Nanobody variants against the putative hydrolase OB0413

The surface we are looking at is a mostly helical patch, with a short piece of loop, on OB0413, a putative metal-dependent hydrolase from Oceanobacillus iheyensis. Covering it is our binder, a nanobody. The structures and binding outcomes here are all computational estimates, and none has been measured.

Here is the target: MDVRFPIGKLQVPEKVTIEDIHEWLKQIETYTNRLGETVNSLNDEELSKTYREGSWDIRQLVHHIADSQLNMYQRLKLALTDESPTVPAFDQEKWAIQPDTNLPVETSIKMLEGINERIVSLGYRLTEEQLDQSFVHQINGEISVASKVAKLAWHEEHHLAHIKIALSNNSGS

And here is the starting nanobody: QLQLQESGPGLVKPSETLSLTCTVSGGSISSGTYHWSWIRQPPGKGLEWIGHIIYRGKTLYNPSLENRVTISVDTSKNQFSLKLSSVTAADTAVYYCAREGYSFPRGFSFDYRGQGTLVTVSS

Predicted complex (target, then binder):
Amino acid sequence: MDVRFPIGKLQVPEKVTIEDIHEWLKQIETYTNRLGETVNSLNDEELSKTYREGSWDIRQLVHHIADSQLNMYQRLKLALTDESPTVPAFDQEKWAIQPDTNLPVETSIKMLEGINERIVSLGYRLTEEQLDQSFVHQINGEISVASKVAKLAWHEEHHLAHIKIALSNNSGS
Amino acid sequence: QLQLQESGPGLVKPSETLSLTCTVSGGSISSGTYHWSWIRQPPGKGLEWIGHIIYRGKTLYNPSLENRVTISVDTSKNQFSLKLSSVTAADTAVYYCAREGYSFPRGFSFDYRGQGTLVTVSS
Repeated sequence: MDVRFPIGKLQVPEKVTIEDIHEWLKQIETYTNRLGETVNSLNDEELSKTYREGSWDIRQLVHHIADSQLNMYQRLKLALTDESPTVPAFDQEKWAIQPDTNLPVETSIKMLEGINERIVSLGYRLTEEQLDQSFVHQINGEISVASKVAKLAWHEEHHLAHIKIALSNNSGS
Repeated sequence: QLQLQESGPGLVKPSETLSLTCTVSGGSISSGTYHWSWIRQPPGKGLEWIGHIIYRGKTLYNPSLENRVTISVDTSKNQFSLKLSSVTAADTAVYYCAREGYSFPRGFSFDYRGQGTLVTVSS
């Protein structure tokens, strides 16, 4: 298993259906509680565990999940409200070392509660025509609403898998 | 240990409303971690998903049934319920309530299911 991609890379069907969207939203709508059950009782030693040498630790991973959901949620709404707007890239390595990432993981769990609820509400109301609306990423080019919903679901599960790998490591016991 | 038990009338007249309740014991339905689902199996056929509810009352229904289905939750009784309106003989089935979770690599699965209750729609 490649521990960098424990659930594999994101794969989006060539043609995304409303049923595909609903399945990804079904993952998102329970995610915040599943993440909280995994991390809310961890002590500082456990939160300092990593899933591989040189990787982010669990605390950084939780805050990164929240930062990423926030950024992607904004891009989703921009794609729906503007005509293919350009969005900036963000430097996730520099974001992960800002001082606010030293806060308790509960702060990011609270962010995710609101953000994921908004994503799910918005997502269940998407029409087939809206799935093809897009934004333009400075580096990755044009990205559809459909592809972004897939990424929102995959990215959260991808990093939960990293957290579980880190917790299964015996190095911190 | 978590247990789910269906209850409700086993016989319903055509055009009336089928009403079932699932009582959950050994765990709480107030968790937002799981979907609480209704499924059914008509005689000689496979399982058909009816719909689900999450703790905060959000529902999703099978499109073929959505105009007739209501799923609700009562957290004070640790129960969730199914109402299926305007029933016909085609709605005769064994009805199950179930807890549905998500995990990689399995995906979605029902990890606890009730014993099932037969509901007959008699003309």

Residues are numbered sequentially along each chain, not by an antibody scheme. Every mutation is in the binder, and each variant is compared with its parent, the best design up to that point.

Changing lysine 58 to histidine, in CDR2, leaves the nanobody a stronger predicted binder. The lysine forms a salt bridge with the target's Glu29 and rests against its Tyr124. Histidine keeps the tyrosine contact, and a hydrogen bond from its backbone to Glu29 replaces the bridge. Perhaps a compact side chain sits against that aromatic ring better than a long, charged one. This variant becomes the parent.

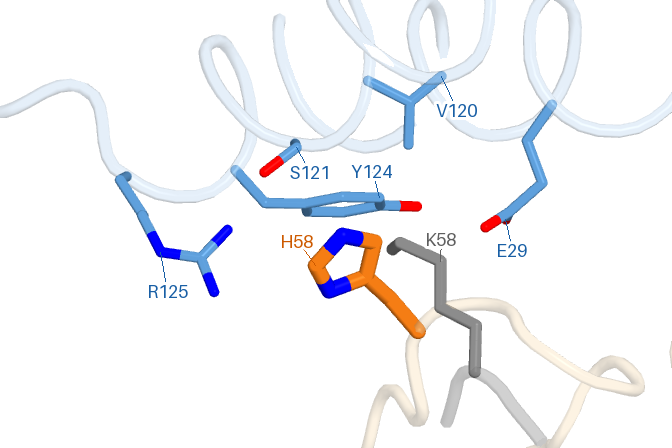
Lysine 58 to histidine, with the old side chain gray, the new one orange, and target residues including Glu29 and Tyr124 blue. Only one of the repeated predictions is pictured each time, with dashes for its possible hydrogen bonds; a bond that most other predictions lack is treated as absent in the text.

The isoleucine 54 to arginine variant, also in CDR2, is predicted to bind about as well as the parent. Isoleucine simply lies against the target's Glu29, while arginine adds a salt bridge and a hydrogen bond to that residue's backbone. Meanwhile, binder Gly32 loses its hydrogen bond to target Asn33, so gains and losses may cancel. We keep the parent.

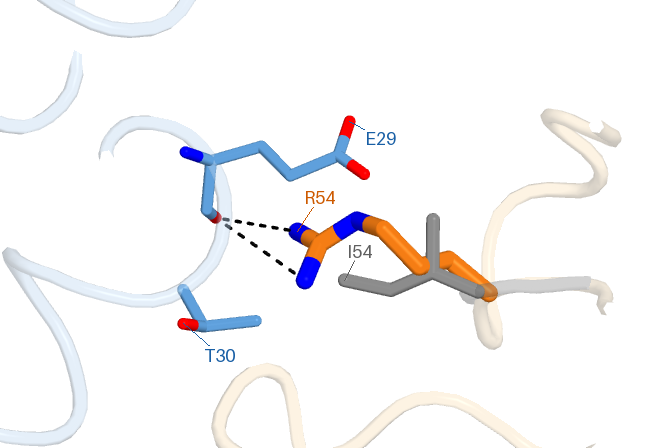
Isoleucine 54 to arginine, beside target Glu29 and Thr30.

Histidine 58 to glutamine, placed in the parent, shifts predicted binding very unfavorably. Histidine's contact with target Tyr124 and its bond to Glu29 both go, and glutamine only grazes the surface. New contacts elsewhere do not compensate, which suggests that this position needs to engage the tyrosine.

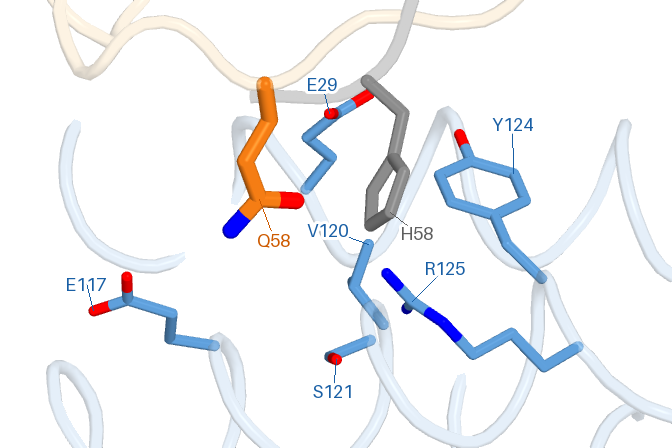
Histidine 58 to glutamine, with target Glu29, Glu117, Val120 and Tyr124.

Over in CDR1, glycine 32 to glutamine gives a weaker binder in the model. Glycine's backbone hydrogen bond to target Asn33 gives way to simple packing against the same residue. Glycine can adopt backbone shapes that other residues find costly, and this loop may rely on that freedom.

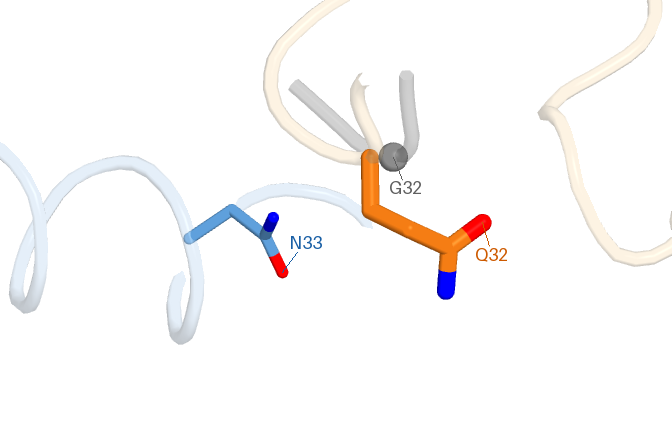
Glycine 32 to glutamine, next to target Asn33.

The isoleucine 54 to tyrosine variant is expected to bind the target better. Tyrosine retains the packing against target Glu29 and adds a hydrogen bond to its backbone, while binder Leu60 now reaches target Lys26. Arginine makes that backbone bond too, with no net benefit, so the advantage may lie in making it from a rigid, uncharged ring. We carry Tyr54 forward with His58.

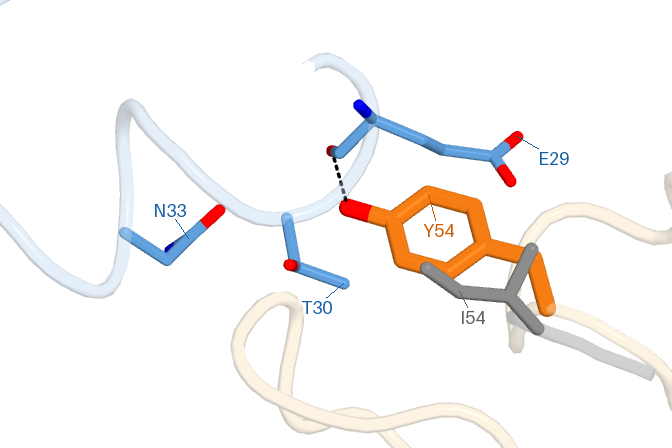
Isoleucine 54 to tyrosine, with target Glu29, Thr30 and Asn33.

Putting threonine 33 to asparagine into this parent's CDR1 moves computed binding in the unfavorable direction. Threonine nestles against the target's Arg34 and Glu37 and hydrogen bonds to the glutamate. Asparagine bonds to target Asn33, Glu37 and the backbone of Arg34, but stops packing against Glu37, and binder Tyr102 loses its contact with Arg34. Extra hydrogen bonds need not pay, since polar groups must give up water to form them.

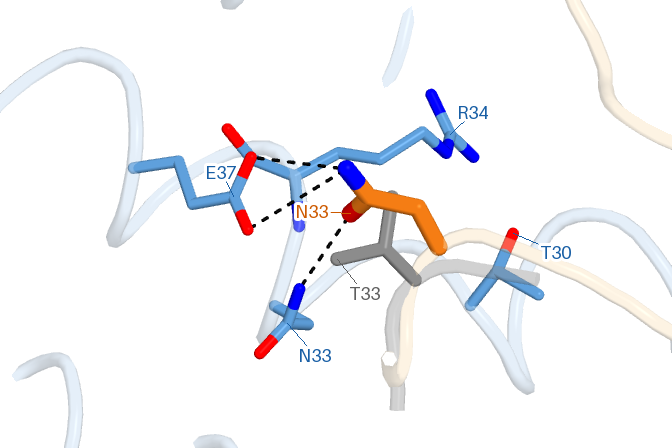
Threonine 33 to asparagine, facing the target's Asn33, Arg34 and Glu37.

In CDR3, phenylalanine 104 to methionine leaves us with a predicted binder that is about equally good. Both side chains lean on Ile7 in the target's loop, so a flexible hydrophobic chain can apparently stand in for the ring. The parent keeps phenylalanine.

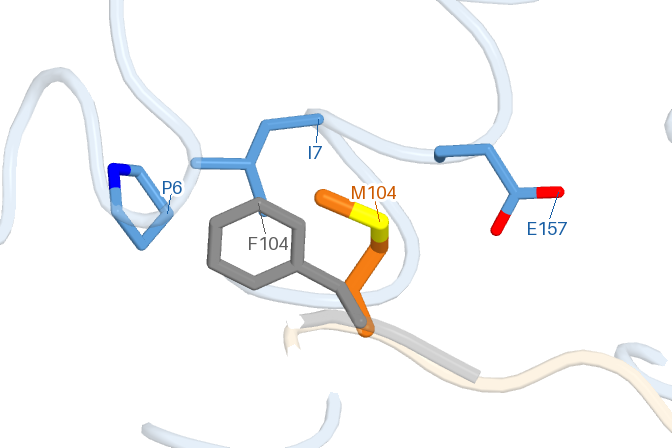
Phenylalanine 104 to methionine, near target Pro6, Ile7 and Glu157.

The phenylalanine 108 to methionine variant, again in CDR3, binds about as well in the model. The ring spans the target's Glu23, Lys26 and Gln27, whereas methionine covers just the last two. Hydrogen bonds also rearrange elsewhere, and the contacts do not explain why these changes cost so little. Phe108 stays.

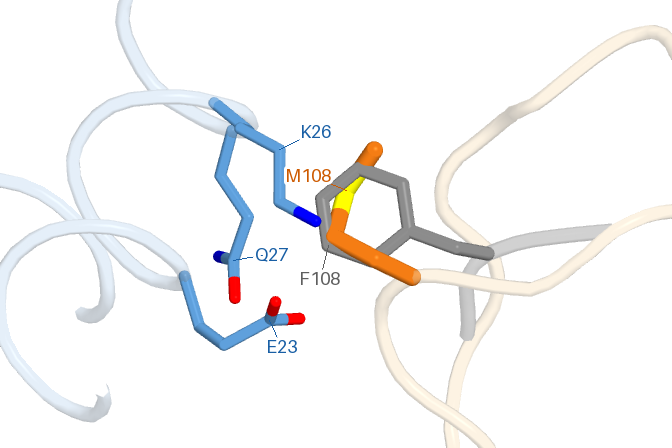
Phenylalanine 108 to methionine, with target Glu23, Lys26 and Gln27.

Threonine 33 to serine, introduced into the parent, leaves predicted binding roughly where it was. Serine gives up the packing against target Arg34 and Glu37 but preserves the hydrogen bond to Glu37. Taken with the asparagine result, this suggests that a small side chain with a hydroxyl is what suits the position. We continue with threonine.

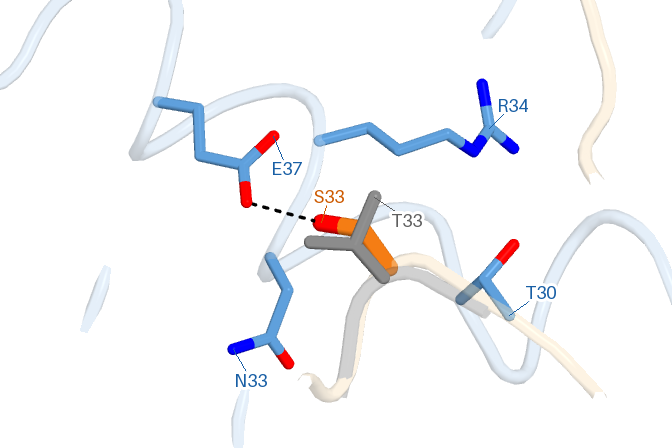
Threonine 33 to serine, beside target Arg34 and Glu37.

Histidine 58 to leucine makes for a binder of about equal predicted strength. In the current parent, histidine's contact is with target Tyr124, and leucine touches both that ring and Val120. Since leucine's side chain cannot hydrogen bond, and glutamine fares so poorly, packing is probably this position's main job. The parent is unchanged.

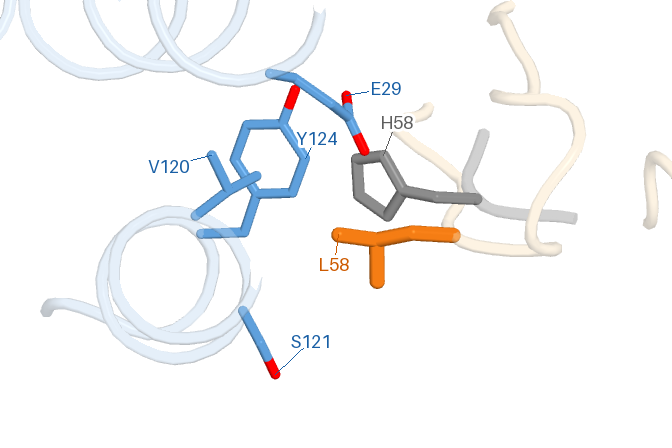
Histidine 58 to leucine, with target Glu29, Val120 and Tyr124.

The histidine 35 to tyrosine variant, in CDR1, is computed to bind the target better. Histidine touches the target's Lys26 and hydrogen bonds to its Glu29. Tyrosine does both, adds a bond to the backbone of Lys26, and lies against Glu29 and Thr30 as well. The larger ring seems to fill the space along the helix while still offering a polar group. This is our new parent.

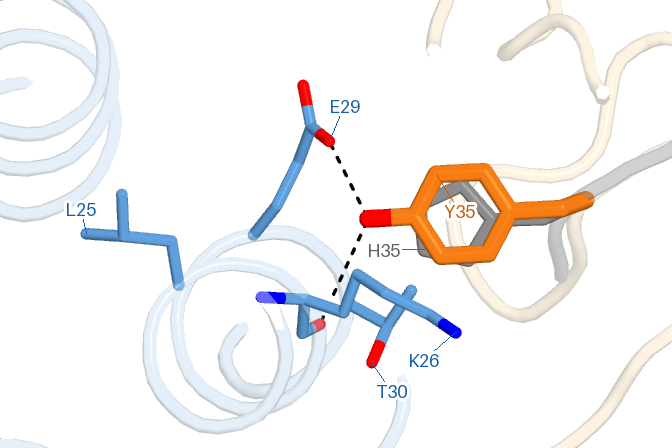
Histidine 35 to tyrosine, alongside target Lys26, Glu29 and Thr30.

Glycine 32 to threonine, placed in that parent, shifts modelled binding sharply for the worse. Neither residue does more than brush the target here, but the neighboring binder Thr33 loses its hold on target Arg34 and Glu37 and contacts Asn33 instead. With glutamine also unfavorable, a reasonable inference is that a side chain at position 32 disturbs the loop's shape.

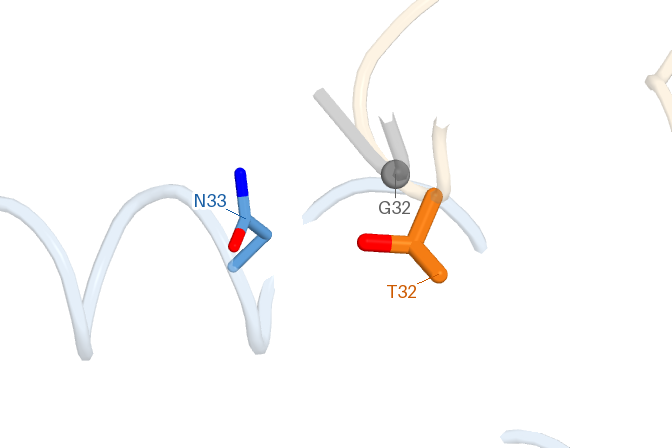
Glycine 32 to threonine, near target Asn33.

Tyrosine 35 to lysine leaves the nanobody a far weaker predicted binder. Tyrosine fits against the target's Lys26, Glu29 and Thr30, but the lysine variant cannot be placed reliably on the target, so we have no new contacts to interpret. Having a glutamate nearby is apparently not enough to make a positive charge welcome.

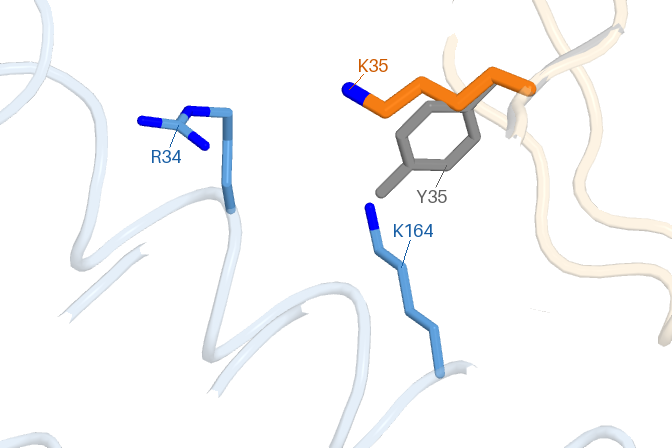
Tyrosine 35 to lysine, with the old binder laid onto the new pose and target Arg34 and Lys164 drawn.

The tyrosine 35 to leucine variant is predicted to bind the target worse. Leucine still meets target Lys26 and Thr30, but loses tyrosine's hydrogen bonds and its contact with Glu29. Binder His58 also trades target Tyr124 for Glu117. Hydrophobic bulk alone seems insufficient here, and we retain tyrosine.

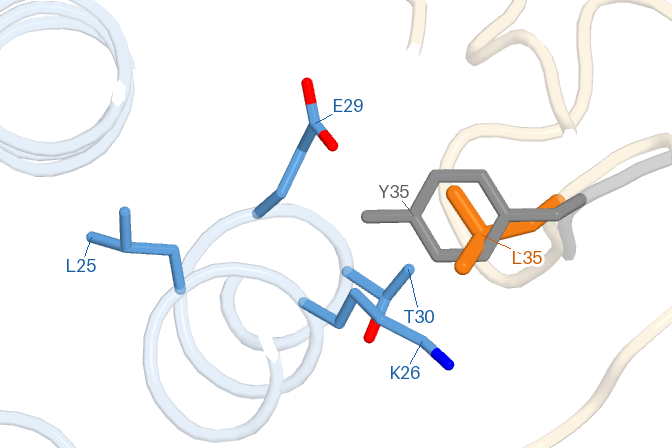
Tyrosine 35 to leucine, with target Lys26, Glu29 and Thr30.

The best design of the series therefore combines lysine 58 to histidine, isoleucine 54 to tyrosine and histidine 35 to tyrosine. It is predicted to bind far better than the start, and its interface is modelled with confidence.

Here is its sequence: QLQLQESGPGLVKPSETLSLTCTVSGGSISSGTYYWSWIRQPPGKGLEWIGHIYYRGHTLYNPSLENRVTISVDTSKNQFSLKLSSVTAADTAVYYCAREGYSFPRGFSFDYRGQGTLVTVSS

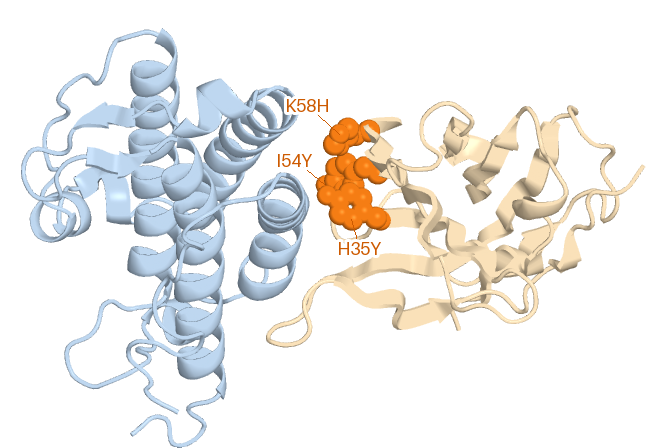
The whole final complex, with the target pale blue, the binder pale orange, and the side chains that differ from the start as orange spheres.

So what does this target want from a binder? The predictions favor tyrosines at binder positions 35 and 54, where they can pack along the helix and hydrogen bond to the backbone of target Lys26 and Glu29. They favor histidine or leucine at 58, against target Tyr124, a small hydroxyl side chain at 33, facing target Glu37, and glycine at 32. At 104 and 108, phenylalanine and methionine serve about equally when swapped singly. The final model also has salt bridges from binder Glu100 and Arg56 to target Lys26 and Glu117, respectively, and a hydrogen bond from binder Tyr102 to target Gln27, though no variant tests those positions.

The predictions argue against glutamine or threonine at 32, asparagine at 33, lysine or leucine at 35, and glutamine at 58. And although the target's Glu29 might seem to invite a positive partner, at positions 35, 54 and 58 alike the predictions prefer a ring that can both pack and hydrogen bond to the lysine or arginine tried there.